The target is the putative pre-16S rRNA nuclease from Candidatus Uhrbacteria bacterium.

Target sequence: MTLLGLDYGTKKIGLALAEGKLAVPLRVVRYETRRELREIIRTACDEHDARTIVVGIPRPLRGGASAQTKAAEEFVAWLRREISLPVVTEDERLTTAFAKRLMRDWKGKADDDAVAAALILQTYIERHAGRESRG

Starting binder, a nanobody numbered sequentially along the chain: QVQLVESGGGLVQAGGSLRLSCAASGYTSGILAVGWFRQAPGKEREGVAAMFLEVGFTLYADSVKGRFTISRDKGKNTVYLQMDSLKPEDTATYYCAAFVEVGDYEGEIHWGQGTQVTVSS

This is the structural model for those sequences.
Amino acid sequence: MTLLGLDYGTKKIGLALAEGKLAVPLRVVRYETRRELREIIRTACDEHDARTIVVGIPRPLRGGASAQTKAAEEFVAWLRREISLPVVTEDERLTTAFAKRLMRDWKGKADDDAVAAALILQTYIERHAGRESRG
Amino acid sequence: QVQLVESGGGLVQAGGSLRLSCAASGYTSGILAVGWFRQAPGKEREGVAAMFLEVGFTLYADSVKGRFTISRDKGKNTVYLQMDSLKPEDTATYYCAAFVEVGDYEGEIHWGQGTQVTVSS
Repeated sequence: MTLLGLDYGTKKIGLALAEGKLAVPLRVVRYETRRELREIIRTACDEHDARTIVVGIPRPLRGGASAQTKAAEEFVAWLRREISLPVVTEDERLTTAFAKRLMRDWKGKADDDAVAAALILQTYIERHAGRESRG
Repeated sequence: QVQLVESGGGLVQAGGSLRLSCAASGYTSGILAVGWFRQAPGKEREGVAAMFLEVGFTLYADSVKGRFTISRDKGKNTVYLQMDSLKPEDTATYYCAAFVEVGDYEGEIHWGQGTQVTVSS
């Protein structure tokens, strides 16, 4: 069963994949329109036979939702209308922010959003495996 | 407060190996991730390897993939960097860094003092 992880941004989206227990970064794709974004996600799902999409939601720990939270929630609502696959959410943790901070200091590629997507996806996998330790 | 102490650096010939240790003390339950960074003379500091402790996710710079391995000894609050097939280009001061949760939605990076690795040709 293949999962597709998404780190949503207004101009680019980070993609990651998991088949089994390990998430790996896939790529970052720039887009201009929601139509382009739908096609990027649909193509990735088709190419990799994804069965579920996991979207990270940046949330303040206490005291409501940020503008980034609301943008991500709107994206999820839109995606659920556009794609027939299950779309689930995973609250982003400080580790996603740390991953992006680390990637700014790496030599080489600008893959920070793909790494963030992989971390979102790995967190989802561990949270569901950890409850029952069955997998 | 978290405190980090690196050890294991030294002088080694090209092709050789070293193992760096980063021992954490103090408020270690708040550590979310540990990373190794390095800085060569005249260059900016760069990331080498990181481990996200809760989920076990690891990350490596392209220049060290397949040669370096980050690992953890959970019983000793210690993170290691095994460095194999060392090259002169790996010569740098290596720093351990911990990303620590300090409040609701807040985190700090805590740095060790660094350990020198010198790879001779």

Both the complex structures and the verdicts on binding below were computed, not measured in the lab.

The first candidate carried two swaps in CDR2 of the starting design, A50G and L59N. Ala50 made only light contact with the target's Leu102 and Trp106, while Leu59 sat against Met103, Trp106 and Val115. Consider the pair together: relative to the parent, the predicted affinity was lowered, and by a large margin. The model was too uncertain to show new contacts. Asn59 probably suited that greasy patch poorly, being polar, but A50G came with it and the two effects can't be separated. The parent stayed as it was.

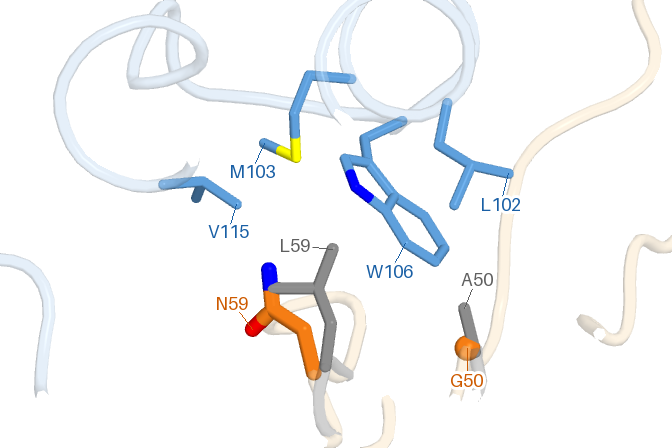
Close-up of L59N and A50G laid onto the parent's pose, old side chains gray and new ones orange, with target residues Leu102, Met103, Trp106 and Val115 in blue. In every panel, a dashed line is a polar contact in that particular model; some don't hold up in repeat predictions, and the text doesn't count them.

The next candidate paired L59E in CDR2 with I109L in CDR3. Leu59 made the same three contacts as before, and Ile109 lay against the target's Phe98 and Arg101. Summary for L59E with I109L: a predicted setback, plain in size. No trustworthy contacts could be read for either new residue. A negative charge facing Met103, Trp106 and Val115 would be expected to cost binding, though I109L may have contributed. The parent was kept.

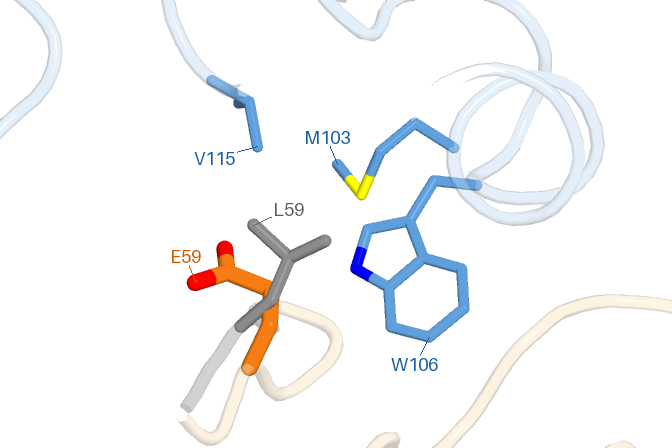
Close-up of L59E, with target residues Met103, Trp106 and Val115.

Three swaps came next: L32Y in CDR1, F52W in CDR2 and Y105T in CDR3. Leu32 touched the target's Leu94 and Thr95. Phe52 reached Thr95, Phe98, Ala99, Leu102 and Leu119. Tyr105 leaned on Arg59, Pro60 and Leu61, and its side chain hydrogen-bonded to the backbone of Arg59. Basically, this trio pushed predicted binding upward, and it became the new parent. Tyr32 now sat on Phe98, Trp52 on Ala99 and Leu119, and Thr105 made only faint contact with Leu61 and Leu94. The contact list got shorter, so it doesn't explain the gain, and no single swap can claim it.

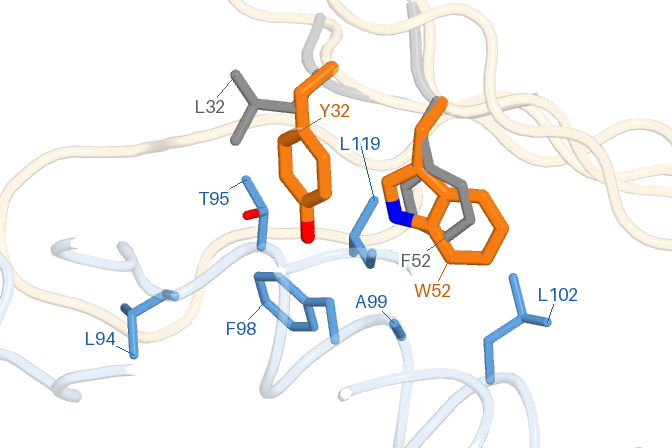
Close-up of F52W and L32Y, with target residues Leu94, Thr95, Phe98, Ala99, Leu102 and Leu119.

On that parent, a candidate combined F57R in CDR2 with T105I in CDR3. Phe57 rested on the target's Ala118, Leu119 and Gln122, and Thr105 had its slight contact with Leu61 and Leu94. Relative to the parent, the predicted affinity of this binder was lowered, and heavily. Neither new side chain could be placed with confidence. Arg57 would put a charge where an aromatic ring had met mostly nonpolar residues, which is a likely part of the cost. The parent did not change.

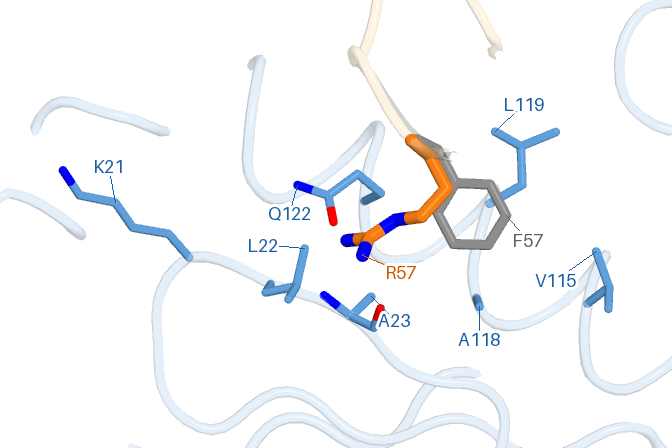
Close-up of F57R laid onto the parent's pose, with target residues Lys21, Leu22, Ala23, Val115, Ala118, Leu119 and Gln122.

Another candidate made three swaps: L59D in CDR2, and F99I and E108N in CDR3. Leu59 still held Met103, Trp106 and Val115, Phe99 touched Leu102, and Glu108 had no steady contact with the target. Summary for the three: a large predicted setback, with the new contacts unresolved. Asp59 again offered charge to a nonpolar patch, the likeliest problem, but the result doesn't isolate it or condemn Ile99. The parent stood.

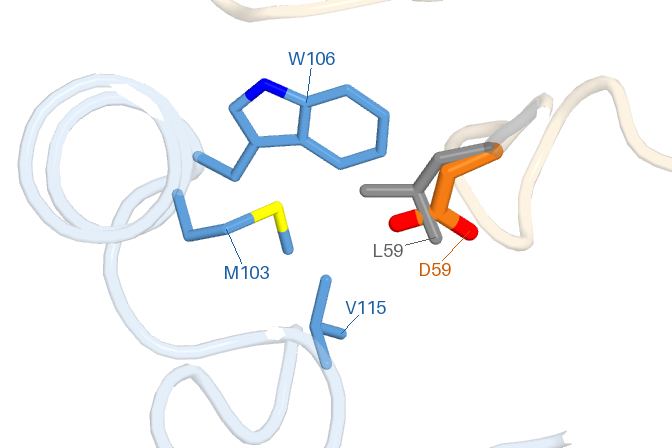
Close-up of L59D laid onto the parent's pose, with target residues Met103, Trp106 and Val115.

Position 59 then received an aromatic, L59F, alongside E101D in CDR3. Leu59 had its usual three partners, and Glu101 only grazed the target's Leu61. Basically, the pair pushed predicted binding downward, by a plain margin, and was not carried forward. Yet contacts had been added: Phe59 reached Phe98, Leu102, Trp106, Val115 and Leu119, while Asp101 formed a salt bridge with Arg93 and touched Leu94. Glu54 of the binder also gained a salt bridge with Arg127. These contacts don't explain the loss, and they show that a longer contact list need not mean a better prediction.

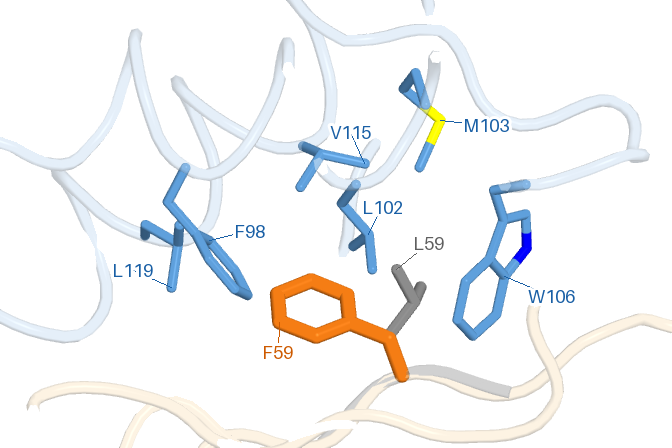
Close-up of L59F, with target residues Phe98, Leu102, Met103, Trp106, Val115 and Leu119.

L59N returned, now with two CDR3 swaps, D104E and E106L. Leu59 was in its nonpolar patch, Asp104 lightly touched the target's Leu61 and Arg62, and Glu106 was just within reach of Phe98. Relative to the parent, this binder's predicted affinity was lowered by a wide margin. The new contacts could not be read. Asn59's polarity is again a plausible cause, though the companions differ from those in its first appearance and neither was tested alone. The parent remained.

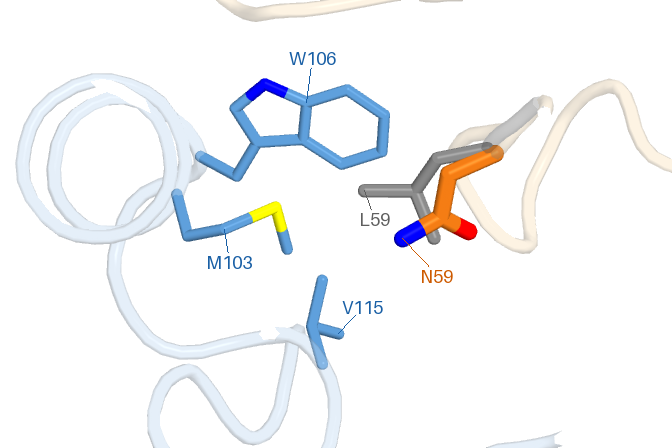
Close-up of L59N laid onto the parent's pose, with target residues Met103, Trp106 and Val115.

The next candidate joined V55D in CDR2 to D104E in CDR3. Val55 lay against the target's Gln122, Thr123 and Glu126, and Asp104 kept its light touch on Leu61 and Arg62. Summary for V55D with D104E: a predicted setback, and a large one, with no dependable new contacts. Asp55 would bring a negative charge towards Glu126, also negative, so repulsion is a reasonable inference. The parent was retained.

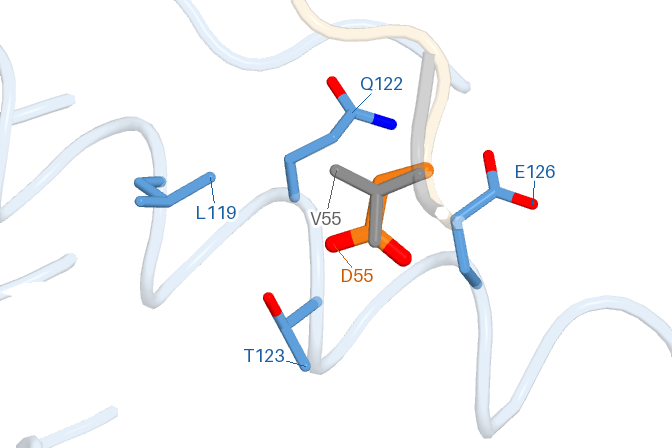
Close-up of V55D laid onto the parent's pose, with target residues Leu119, Gln122, Thr123 and Glu126.

Then came Y32W in CDR1 with F99S and G107F in CDR3. Tyr32 sat on the target's Phe98, Phe99 on Leu102, and Gly107 had no steady contact. Basically, the three together pushed predicted binding sharply downward, and the parent was kept. The pose was too unsure to show what replaced the old contacts. Ser99, small and polar, probably gave up nonpolar contact with Leu102, but the bulkier Trp32 and Phe107 are equally untested on their own.

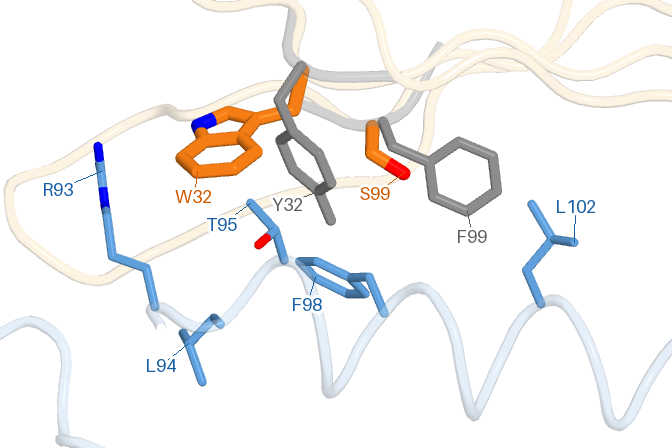
Close-up of Y32W and F99S laid onto the parent's pose, with target residues Arg93, Leu94, Thr95, Phe98 and Leu102.

A further candidate had L59P in CDR2 and G103L in CDR3. Leu59 still covered Met103, Trp106 and Val115, while Gly103 brushed Leu61. Relative to the parent, the affinity was predicted to be lower, by a plain margin. Pro59 kept only a weak contact with Trp106, Leu103 had no steady one, and Ala50 of the binder lost its hold on Leu102. The lost nonpolar contact around position 59 fits the result, and the parent stayed in place.

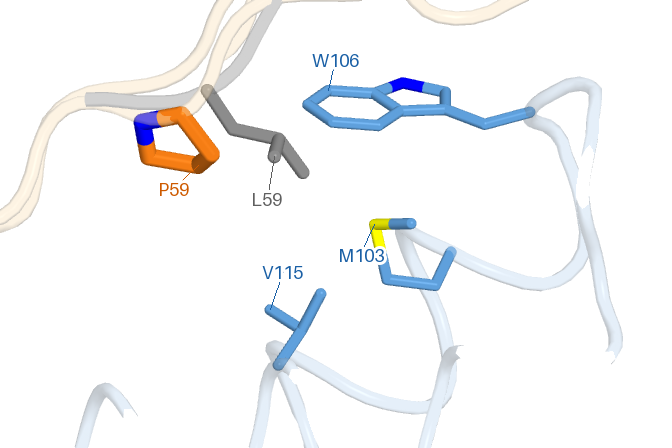
Close-up of L59P, with target residues Met103, Trp106 and Val115.

Two CDR3 swaps followed, F99V and E101A. Phe99 touched the target's Leu102, and Glu101 only skimmed Leu61. Summary for F99V with E101A: a predicted improvement, plain in size, and the pair was carried into a new parent. Val99 now met Phe98, Arg101 and Leu102, and Ala101 lay on Phe98. Trp52 also gained Val115. Smaller nonpolar side chains seem to have suited this stretch, though which of the two mattered more is unknown.

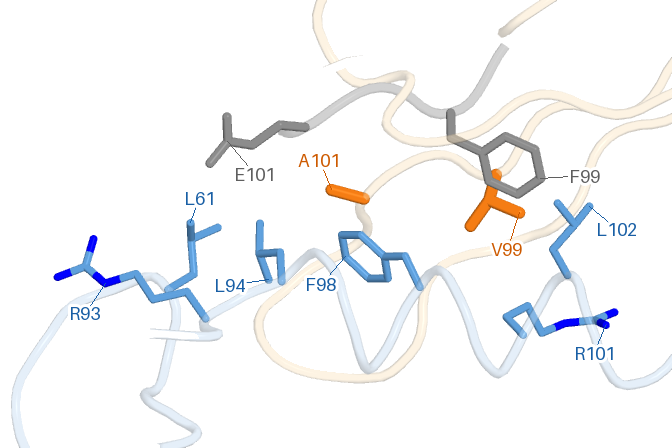
Close-up of F99V and E101A, with target residues Leu61, Arg93, Leu94, Phe98, Arg101 and Leu102.

The new parent was next given F57L and L59W, both in CDR2. Phe57 rested on the target's Ala118 and Leu119, and Leu59 on Met103, Trp106 and Ala110. Basically, the pair pushed predicted binding far downward, so neither swap was kept. No new contacts could be assigned. Leu57 is nonpolar but lacks an aromatic ring, and Trp59 is much larger than leucine; either could be at fault.

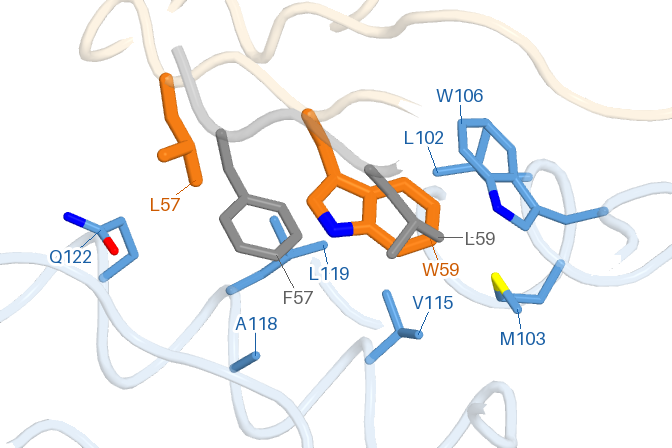
Close-up of L59W and F57L, with target residues Leu102, Met103, Trp106, Val115, Ala118, Leu119 and Gln122.

W52L in CDR2 was tried with I109L in CDR3. Trp52 spanned the target's Ala99, Leu102, Val115 and Leu119, while Ile109 sat on Arg101. Relative to the parent, the predicted affinity was lowered, by a large margin. Leu52 touched Thr95 and Phe98 instead, losing all four earlier partners, whereas Leu109 still met Arg101. The smaller side chain at 52 is the likelier cause. The parent was unchanged.

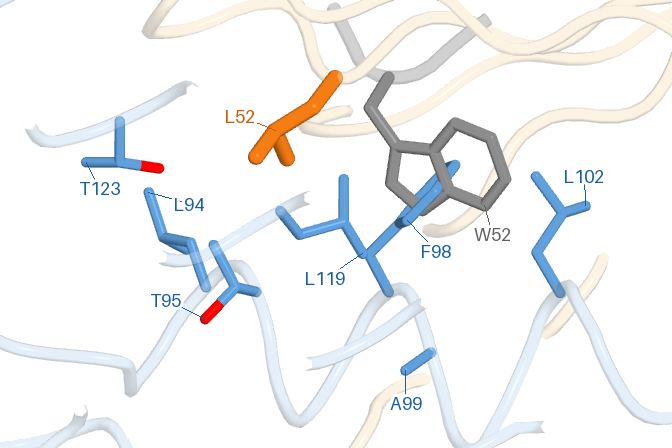
Close-up of W52L, with target residues Leu94, Thr95, Phe98, Ala99, Leu102, Leu119 and Thr123.

The same tryptophan was then changed to another aromatic, W52F, together with A101R in CDR3. Trp52 had the four partners just described, and Ala101 lay on Phe98. Summary for W52F with A101R: a neutral change by prediction, so the parent was kept. Phe52 held Ala99, Leu102 and Leu119 but not Val115, and Arg101 of the binder touched Leu94 and Phe98. Keeping an aromatic ring probably preserved most of what position 52 supplied, although one swap could have masked the other.

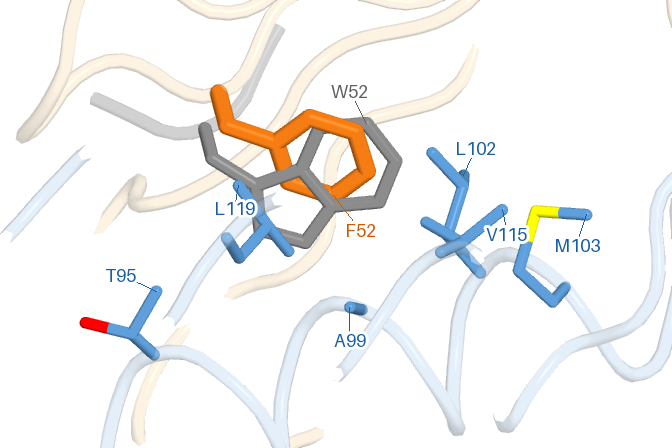
Close-up of W52F, with target residues Thr95, Ala99, Leu102, Met103, Val115 and Leu119.

W52L came back with V34I in CDR1 and L59I in CDR2. Val34 had a marginal contact with the target's Leu102, Trp52 its four partners, and Leu59 its contacts with Met103, Trp106 and Ala110. Basically, the three pushed predicted binding far downward, and the parent held. Leu52 kept Leu119 and picked up Phe98, Ile59 kept only Trp106, and Ile34 had no steady contact. Reduced nonpolar contact at 52 and 59 fits the loss, without dividing the blame.

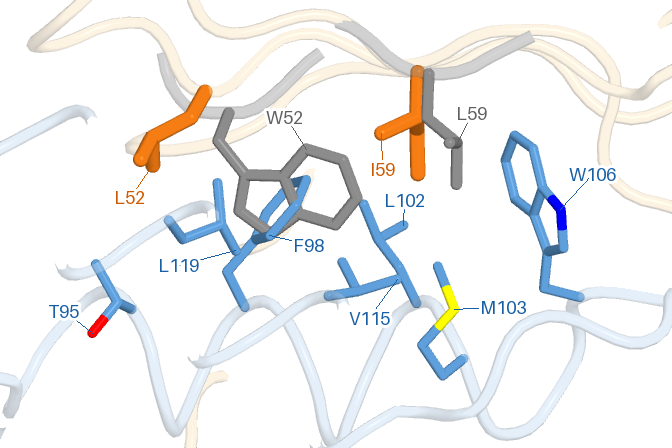
Close-up of W52L and L59I, with target residues Thr95, Phe98, Leu102, Met103, Trp106, Val115 and Leu119.

The next candidate combined F57W in CDR2 with G107V in CDR3. Phe57 rested on the target's Ala118 and Leu119, and Gly107 made slight contact with Phe98 and Arg101. Relative to the parent, the predicted affinity was raised, by a plain margin, and both swaps were carried forward. Trp57 reached Pro25, Val115, Ala118, Leu119 and Gln122, and its side chain hydrogen-bonded to the backbone of Ala23. Val107 met Ala97, Phe98 and Arg101. Both gained nonpolar contact, the likely reason, but their shares are unknown.

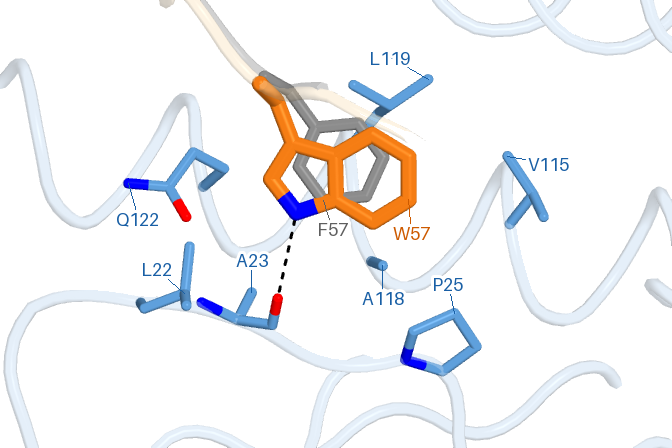
Close-up of F57W, with target residues Leu22, Ala23, Pro25, Val115, Ala118, Leu119 and Gln122.

That was the last candidate, and it finished as the best design, predicted to bind far better than the start. It carries L32Y, F52W, F57W, F99V, E101A, Y105T and G107V, and its modelled interface is held with moderate confidence.

Final binder: QVQLVESGGGLVQAGGSLRLSCAASGYTSGIYAVGWFRQAPGKEREGVAAMWLEVGWTLYADSVKGRFTISRDKGKNTVYLQMDSLKPEDTATYYCAAVVAVGDTEVEIHWGQGTQVTVSS

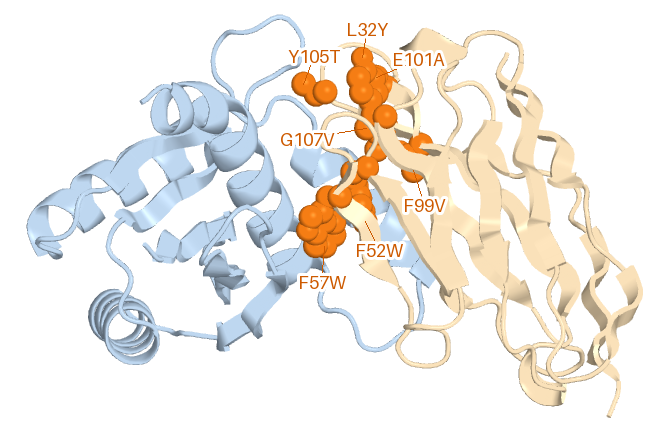
The whole final complex, target pale blue and binder pale orange, with the side chains that differ from the start shown as orange spheres.

The predictions favor a binder that lays a nonpolar, partly aromatic surface over the target's helices, around Phe98, Leu102, Met103, Trp106, Val115 and Leu119. CDR2 carries much of it. Position 52 wants a large aromatic: both candidates with leucine there fell far behind, while phenylalanine, in company, came out level with tryptophan. Position 57 also favors an aromatic, with tryptophan in the best design and arginine and leucine both in poor candidates. Leucine is the safest choice at 59. Asparagine, glutamate, aspartate, phenylalanine, proline, tryptophan and isoleucine all appeared in losing candidates, though always with other swaps. Valine at 55 is worth keeping, and a negative charge near Glu126 is best avoided.

In CDR3, small nonpolar side chains at 99, 101 and 107 accompanied the gains, with valine, alanine and valine in the best design. Serine at 99 and phenylalanine at 107 shared one poor candidate, so neither is settled. Tyrosine at 32 arrived with an improvement and is a sensible default. Polar contacts at the rim, such as those of Glu54 with Arg127 and Asp104 with the backbone of Leu61, look useful but were not tested by themselves. Above all, the predictions advise against putting charge into the nonpolar center, and against trusting a longer contact list alone.